The target is an iron-sulfur cluster assembly accessory protein from a Chloroflexota bacterium; the sequence below may be one domain of it. The binder is an antibody Fv that covers a surface with three characters. A greasy patch, formed by the target's Leu16, Ile28, Leu40, Val41 and Leu42, lies under the third heavy-chain loop. Beside it sit basic residues, Arg29, Arg31 and Lys63, with one acid, Asp33, among them. A polar stretch, His35 to His39, runs beneath the first two heavy-chain loops.

In the starting design, heavy-chain Ile109 covered the greasy patch, while heavy-chain Glu99, Asp112 and Asp114 and light-chain Asp34, Glu52 and Asp53 faced the basic residues. Both the structures and the shifts in binding described here were computed by a model judging each variant's interface; none was measured. Residues are numbered sequentially along each chain.

Target sequence: MPLIFTERARAALKRLLDETEHEPGQVIRMRSDVHGHYHLVLGARQEDDQAVEHEGEVVLVIKASVGAHLAEHLRGAELDILETAEGPVLDVPKVQEGR

Starting sequence, the first parent: VH: QVQLVQSGAEVKKPGSSVKVSCKASGGNFSRSSIGWVRQAPGQGLEWVGSVLPIYGTTNYARKFQGRVTITADKSSNIAYMELTSLRFEDTAVYYCAREESPGPGLSGIGDDSDMEVWGQGTTVTVSS VL: QSALTQPPSASGSPGQSVTISCTGTYNDVIKYGDVSWYQQHAGKVPKLMIFEDSRRPSGVPDRFSGSKSGNTASLTVSGLQAEDEADYYCSSYAYSLGSLVFGGGTKLTVL

## Round 1: heavy-chain Ser107 to Phe

Ser107, in the third heavy-chain loop, made only glancing contact with the target's Leu16, Thr20, Gly87 and Pro88. The mutation put a large aromatic ring there. The predicted effect was neutral, and the parent sequence stayed as it was. Phe107 did rest against Leu16, but elsewhere heavy-chain Ser30 lost its hydrogen bond to Glu86 and Asp114 its salt bridge with Arg31. The new greasy contact was probably offset by those polar losses.

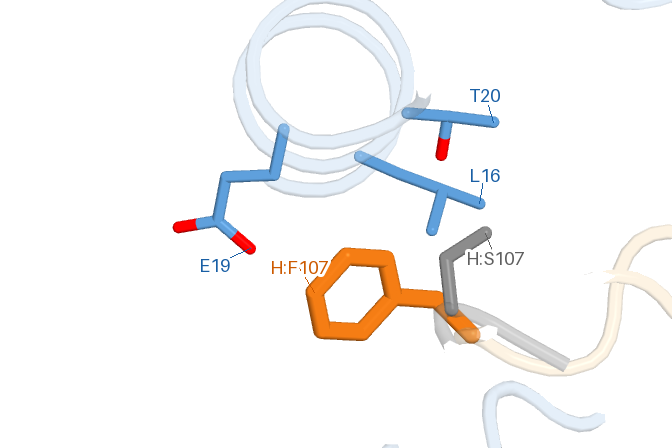
Heavy-chain Ser107 to Phe near the target's Leu16, Glu19 and Thr20, with the old side chain in gray, the new one in orange and target residues in blue. Only one of the repeated predictions is pictured each time, with dashes for its possible hydrogen bonds; the text counts only contacts that most of the models share.

## Round 2: heavy-chain Gly108 to Ile

Next door, Gly108 had no side chain to offer and merely brushed the target's Glu86 and Pro88. Isoleucine added a branched, greasy one. No real change in affinity was predicted, so the parent sequence was kept. Ile108 packed against Leu16, Ile28 and Leu40, a sensible match of greasy surfaces, yet the backbone hydrogen bond from heavy-chain Arg31 to His39 disappeared, which may have cancelled the benefit.

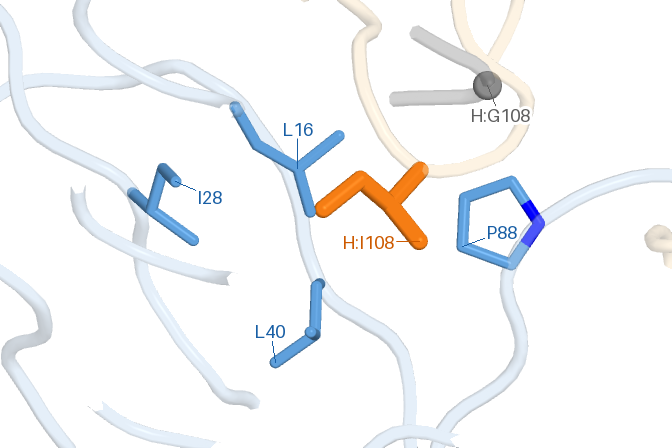
Heavy-chain Gly108 to Ile beside the target's Leu16, Ile28, Leu40 and Pro88, with the old binder laid onto the new pose.

## Round 3: heavy-chain Gly110 to Ala

Gly110 met the target through its backbone, which hydrogen-bonded to the backbone of Leu42. Alanine added a single methyl group. The variant was expected to bind about as well as its parent, which was not replaced. The backbone hydrogen bond to Leu42 survived, and the small methyl group gained no contact of its own, which probably explains the flat result.

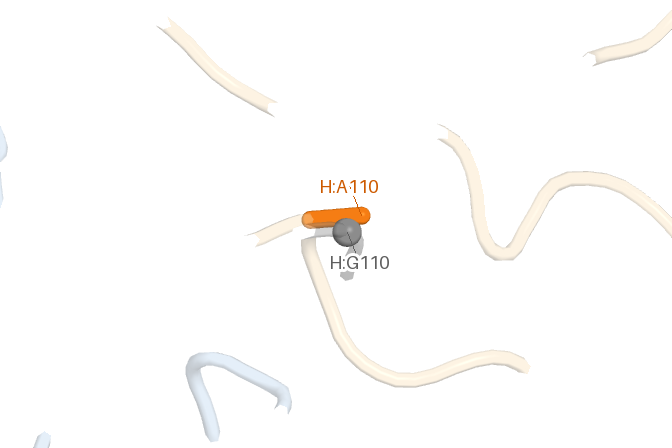
Heavy-chain Gly110 to Ala, with no target residue close enough to be drawn.

## Round 4: heavy-chain Ser107 to Asn, light-chain Asp34 to Tyr

Two mutations came together. Heavy-chain Ser107 still only skimmed the target. Light-chain Asp34, in the first light-chain loop, hydrogen-bonded to Ser32 and Ser65 and formed a salt bridge with Lys63. Together the changes had a predicted effect close to nil, and the parent sequence stood. Asn107 touched the target as lightly as serine had, while Tyr34 lay against Ser32 and Lys63. Light-chain Asp53 still paired with Lys63, which may have cushioned the loss of Asp34's charge.

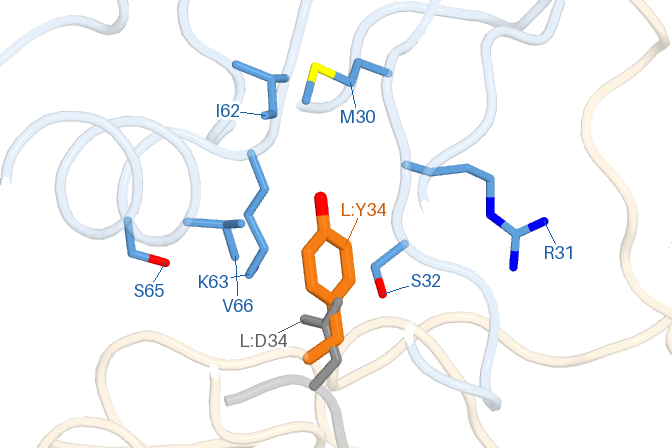
Light-chain Asp34 to Tyr near the target's Met30, Arg31, Ser32, Ile62, Lys63, Ser65 and Val66.

## Round 5: heavy-chain Gly108 to Tyr

Position 108 was revisited, this time with a bulky aromatic in place of the glycine that grazed Glu86 and Pro88. Once more, predicted affinity hardly moved and the parent sequence remained. Unlike isoleucine, Tyr108 found no lasting contact with the target. Contacts elsewhere were exchanged: heavy-chain Asn59 gained a hydrogen bond to the backbone of His35, while Ile54 lost its packing on Val89. The gains and losses seem to have balanced.

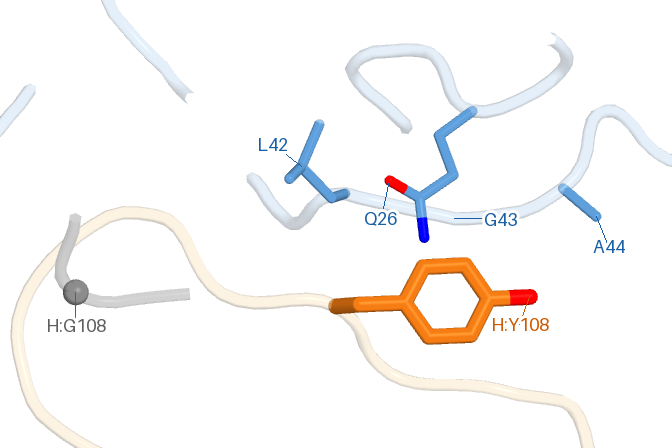
Heavy-chain Gly108 to Tyr near the target's Gln26, Leu42, Gly43 and Ala44, with the old binder laid onto the new pose.

## Round 6: heavy-chain Leu52 to Phe

Leu52, in the second heavy-chain loop, packed on the target's His37. Phenylalanine kept the greasy character and added an aromatic ring. The outcome was again level with the parent sequence, which carried on unaltered. Phe52 reached both His37 and His39, but the backbone hydrogen bond from heavy-chain Arg31 to His39 was lost. One contact with the histidines was probably traded for another.

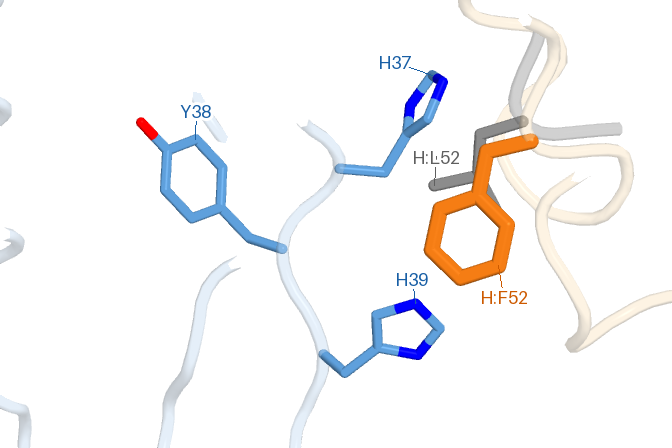
Heavy-chain Leu52 to Phe against the target's His37, Tyr38 and His39.

## Round 7: heavy-chain Gly105 to Tyr, heavy-chain Ile109 to Leu

Both mutations fell in the third heavy-chain loop. Gly105 had no steady contact with the target, whereas Ile109 covered Leu16, Ile28, Leu40, Val41 and Leu42. The pair was expected to enhance affinity, and it became the new parent sequence. Tyr105 packed on Thr20 and Leu42; Leu109 held all five earlier contacts and added Thr20. Wider cover of the greasy patch is a likely reason, though the two mutations were not separated.

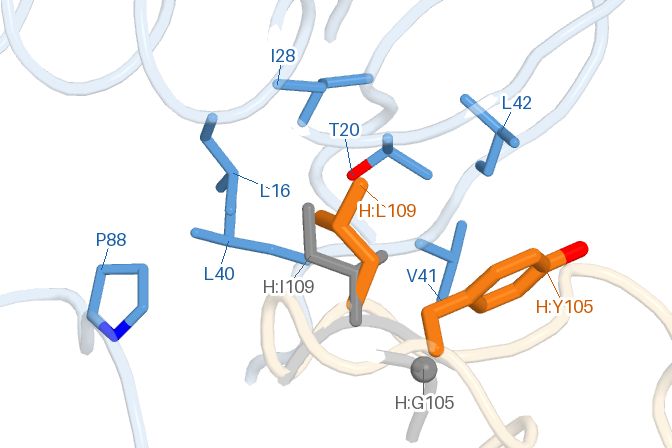
Heavy-chain Gly105 to Tyr and Ile109 to Leu over the target's Leu16, Thr20, Ile28, Leu40, Val41, Leu42 and Pro88.

## Round 8: heavy-chain Leu109 to Val

The newly placed Leu109, packed on six target residues, was shortened to valine. Predicted binding stayed about the same, and leucine was retained. This is surprising, because Val109 kept no steady contact with the target and heavy-chain Asp112 lost its salt bridges with Arg29 and Arg31. The contacts do not explain why so little changed.

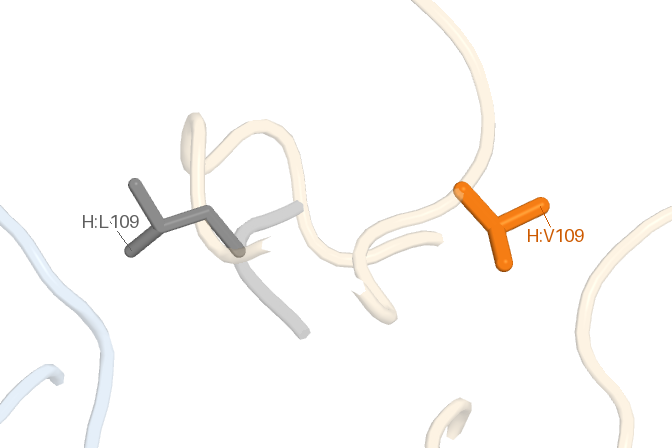
Heavy-chain Leu109 to Val, with the old binder laid onto the new pose and no target residue close enough to be drawn.

## Round 9: light-chain Tyr95 to Phe

Tyr95, in the third light-chain loop, packed on the target's His69. Phenylalanine kept the ring and removed the hydroxyl. The model saw no meaningful difference, so tyrosine stayed in the parent sequence. Phe95 packed on His69 just as before, which suggests that the aromatic ring supplied most of this contact.

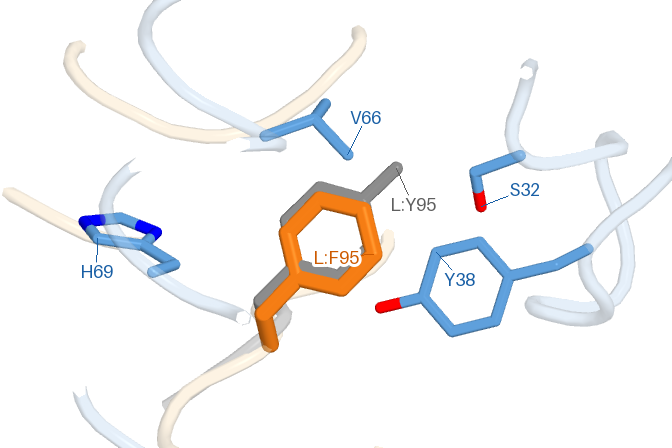
Light-chain Tyr95 to Phe near the target's Ser32, Tyr38, Val66 and His69.

## Round 10: heavy-chain Ser33 to Lys, heavy-chain Thr58 to Val

Ser33, in the first heavy-chain loop, hydrogen-bonded to the target's Asp33 and His35 and packed on His35 and His37. Thr58, in the second loop, only just met His37. Changed together, they were expected to reduce affinity severely, and the parent sequence was kept. The model could not settle either new side chain against the target. A long, charged lysine probably fitted poorly where a small serine had sat, but the contribution of Val58 cannot be ruled out.

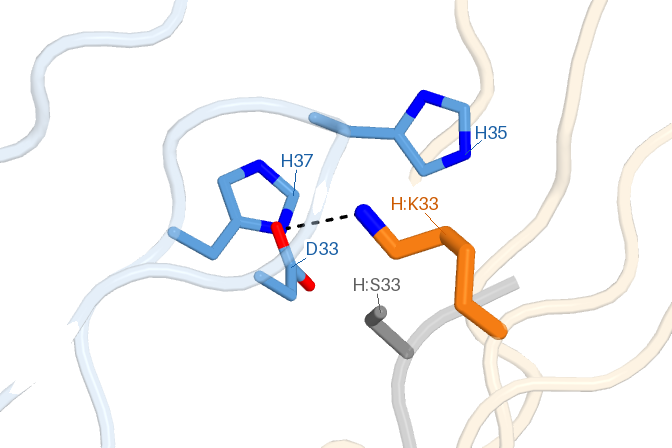
Heavy-chain Ser33 to Lys near the target's Asp33, His35 and His37.

## Round 11: light-chain Ser36 to Met

Ser36, in the first light-chain loop, lay at the fringe of the target's Val34. Methionine offered a longer, greasy side chain. The predicted effect was negligible, leaving the parent sequence in place. Met36 did pack on Val34, but the salt bridge between heavy-chain Asp112 and Arg31 was lost, a plausible offset.

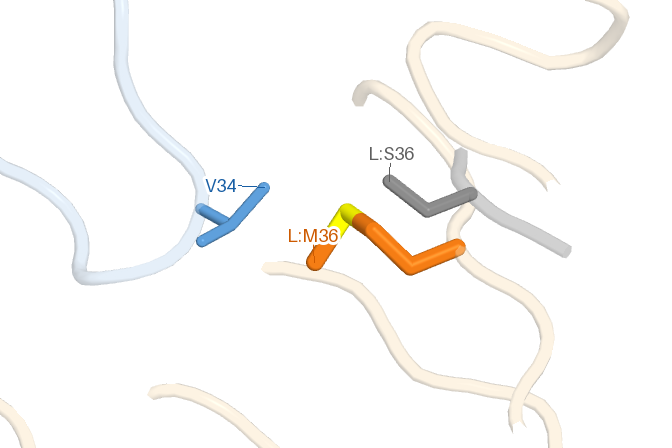
Light-chain Ser36 to Met beside the target's Val34.

## Round 12: heavy-chain Glu99 to Arg

Glu99, at the start of the third heavy-chain loop, formed a salt bridge with the target's Arg31, despite lying near the like-charged Asp33. Arginine reversed its charge. The predicted effect was strongly negative, and the mutation was dropped. The whole pose shifted, Arg99 was left skirting Val34, and heavy-chain Ser50 lost its hydrogen bond to the backbone of His35. Swapping attraction to Arg31 for repulsion is the likely cause.

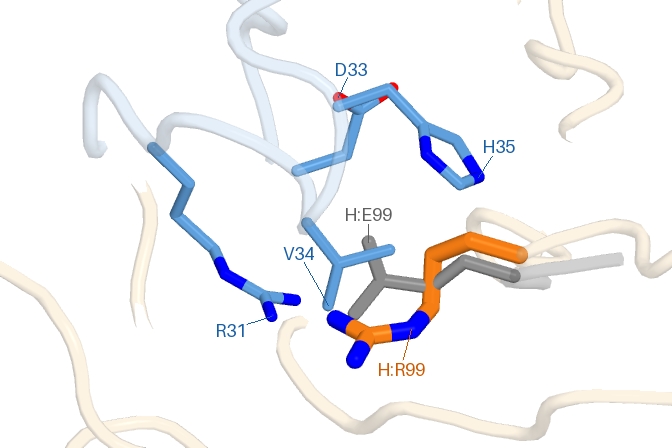
Heavy-chain Glu99 to Arg near the target's Arg31, Asp33, Val34 and His35.

## Round 13: heavy-chain Asp114 to Ile

Further along the same loop, Asp114 packed on the target's Arg31 and formed a salt bridge with it. Isoleucine is greasy and uncharged. A large loss of affinity was predicted, and aspartate was retained. The model gave Ile114 no dependable position at the interface. An uncharged side chain cannot replace the salt bridge with Arg31, which probably accounts for much of the loss.

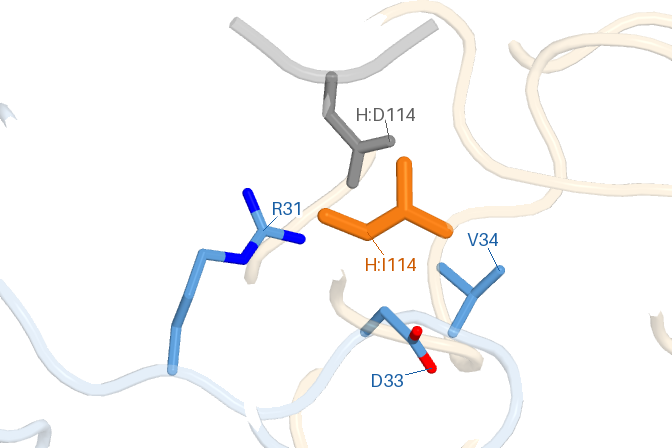
Heavy-chain Asp114 to Ile near the target's Arg31, Asp33 and Val34, with the variant laid onto the earlier design's pose.

## Round 14: heavy-chain Ser107 to Arg

In the current parent sequence, Ser107 packed on the target's Leu16 and hydrogen-bonded to Thr20. Arginine brought length and a positive charge. This mutation was expected to enhance affinity and was carried forward. Arg107 packed on Leu16, Glu19 and Thr20 and formed a salt bridge with Glu19. That pairing of opposite charges, unavailable to serine, is the probable reason.

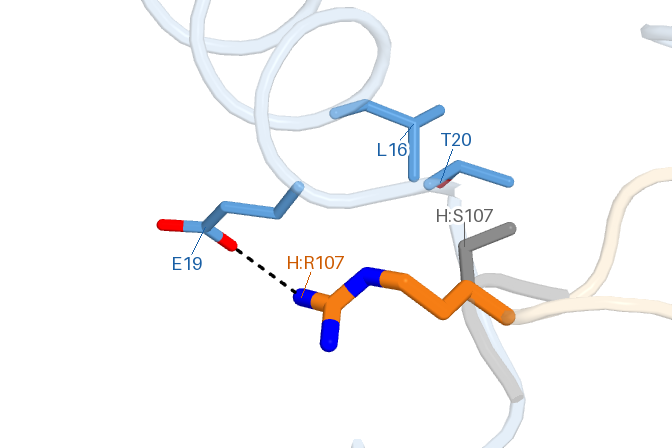
Heavy-chain Ser107 to Arg near the target's Leu16, Glu19 and Thr20.

## Round 15: heavy-chain Tyr55 to Ser

Tyr55, in the second heavy-chain loop, packed on the target's Val89. Serine is much smaller and more polar. The predicted effect was strongly positive, and Ser55 entered the parent sequence. Ser55 itself hardly met Val89, but heavy-chain Ser30 regained its hydrogen bond to Glu86, the backbone of Gly35 bonded to His35, and Trp47 packed on His35. Removing bulk may have let neighboring residues sit better, though heavy-chain Asp112 lost its salt bridge with Arg31 and the contacts alone do not account for so large a gain.

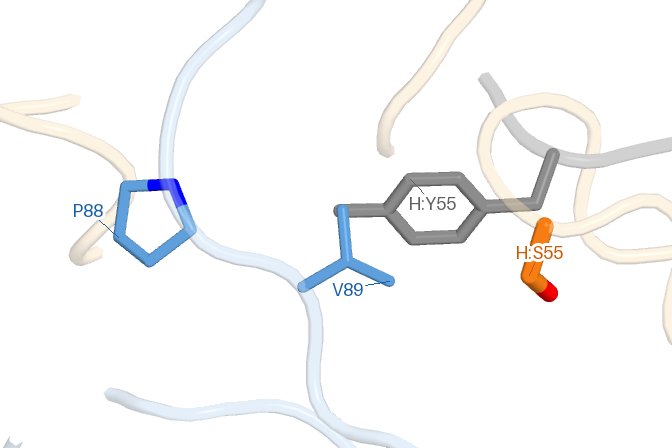
Heavy-chain Tyr55 to Ser near the target's Pro88 and Val89.

## Round 16: heavy-chain Arg107 to Phe

The arginine that packed on Leu16, Glu19 and Thr20 and paired with Glu19 was replaced by phenylalanine. The change was expected to reduce affinity, so Arg107 was kept. Phe107 packed on Leu16 and Pro88 but could not form a salt bridge with Glu19, the likeliest reason for the loss.

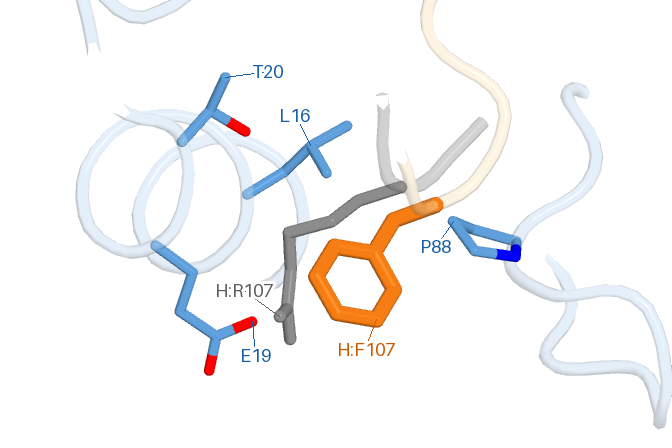
Heavy-chain Arg107 to Phe near the target's Leu16, Glu19, Thr20 and Pro88.

## The final design

The best design overall was the parent sequence left after the last round. It differed from the start by four heavy-chain mutations: Tyr55 to Ser, Gly105 to Tyr, Ser107 to Arg and Ile109 to Leu. Its predicted binding was far better than that of the starting design.

Final sequence: VH: QVQLVQSGAEVKKPGSSVKVSCKASGGNFSRSSIGWVRQAPGQGLEWVGSVLPISGTTNYARKFQGRVTITADKSSNIAYMELTSLRFEDTAVYYCAREESPGPYLRGLGDDSDMEVWGQGTTVTVSS VL: QSALTQPPSASGSPGQSVTISCTGTYNDVIKYGDVSWYQQHAGKVPKLMIFEDSRRPSGVPDRFSGSKSGNTASLTVSGLQAEDEADYYCSSYAYSLGSLVFGGGTKLTVL

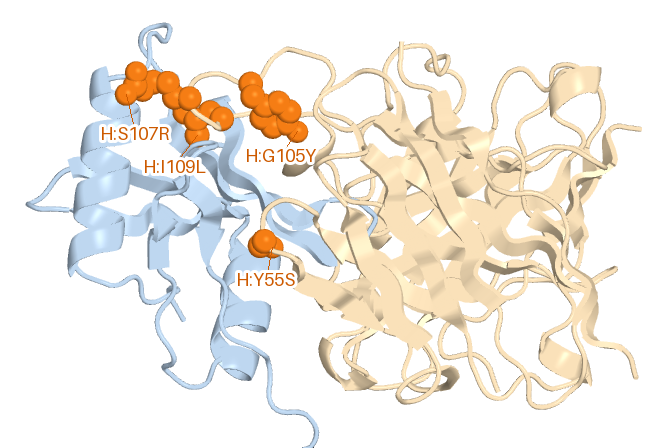
The whole final complex, with the target in pale blue, the binder in pale orange and the side chains that differ from the start as orange spheres.

## What this target wants from a binder

The predictions favor a third heavy-chain loop that combines greasy cover with well-placed charge. At heavy-chain 107 they favor a long, positive side chain that can reach the target's Glu19: arginine improved on serine and outdid phenylalanine, while phenylalanine gave no gain over serine. Tyr105 and Leu109 together suit the greasy patch, but their shares are unknown, and valine at 109 cost little.

Near the target's Arg31, acids are favored at heavy-chain 99 and 114. A positive charge at 99 and a greasy side chain at 114 are the changes to avoid. Heavy-chain 33 seems to need something small and polar beside Asp33 and the histidines, although lysine was tried there only together with Val58. At heavy-chain 55, small serine was strongly preferred to bulky tyrosine, for reasons only partly visible.

Other positions looked tolerant. Heavy-chain 52 accepted leucine or phenylalanine, light-chain 95 accepted either aromatic tried, and extra bulk at heavy-chain 108 or light-chain 36 brought contacts at best, without predicted benefit. The broader lesson is that a new contact helps only if the rest of the interface keeps its own.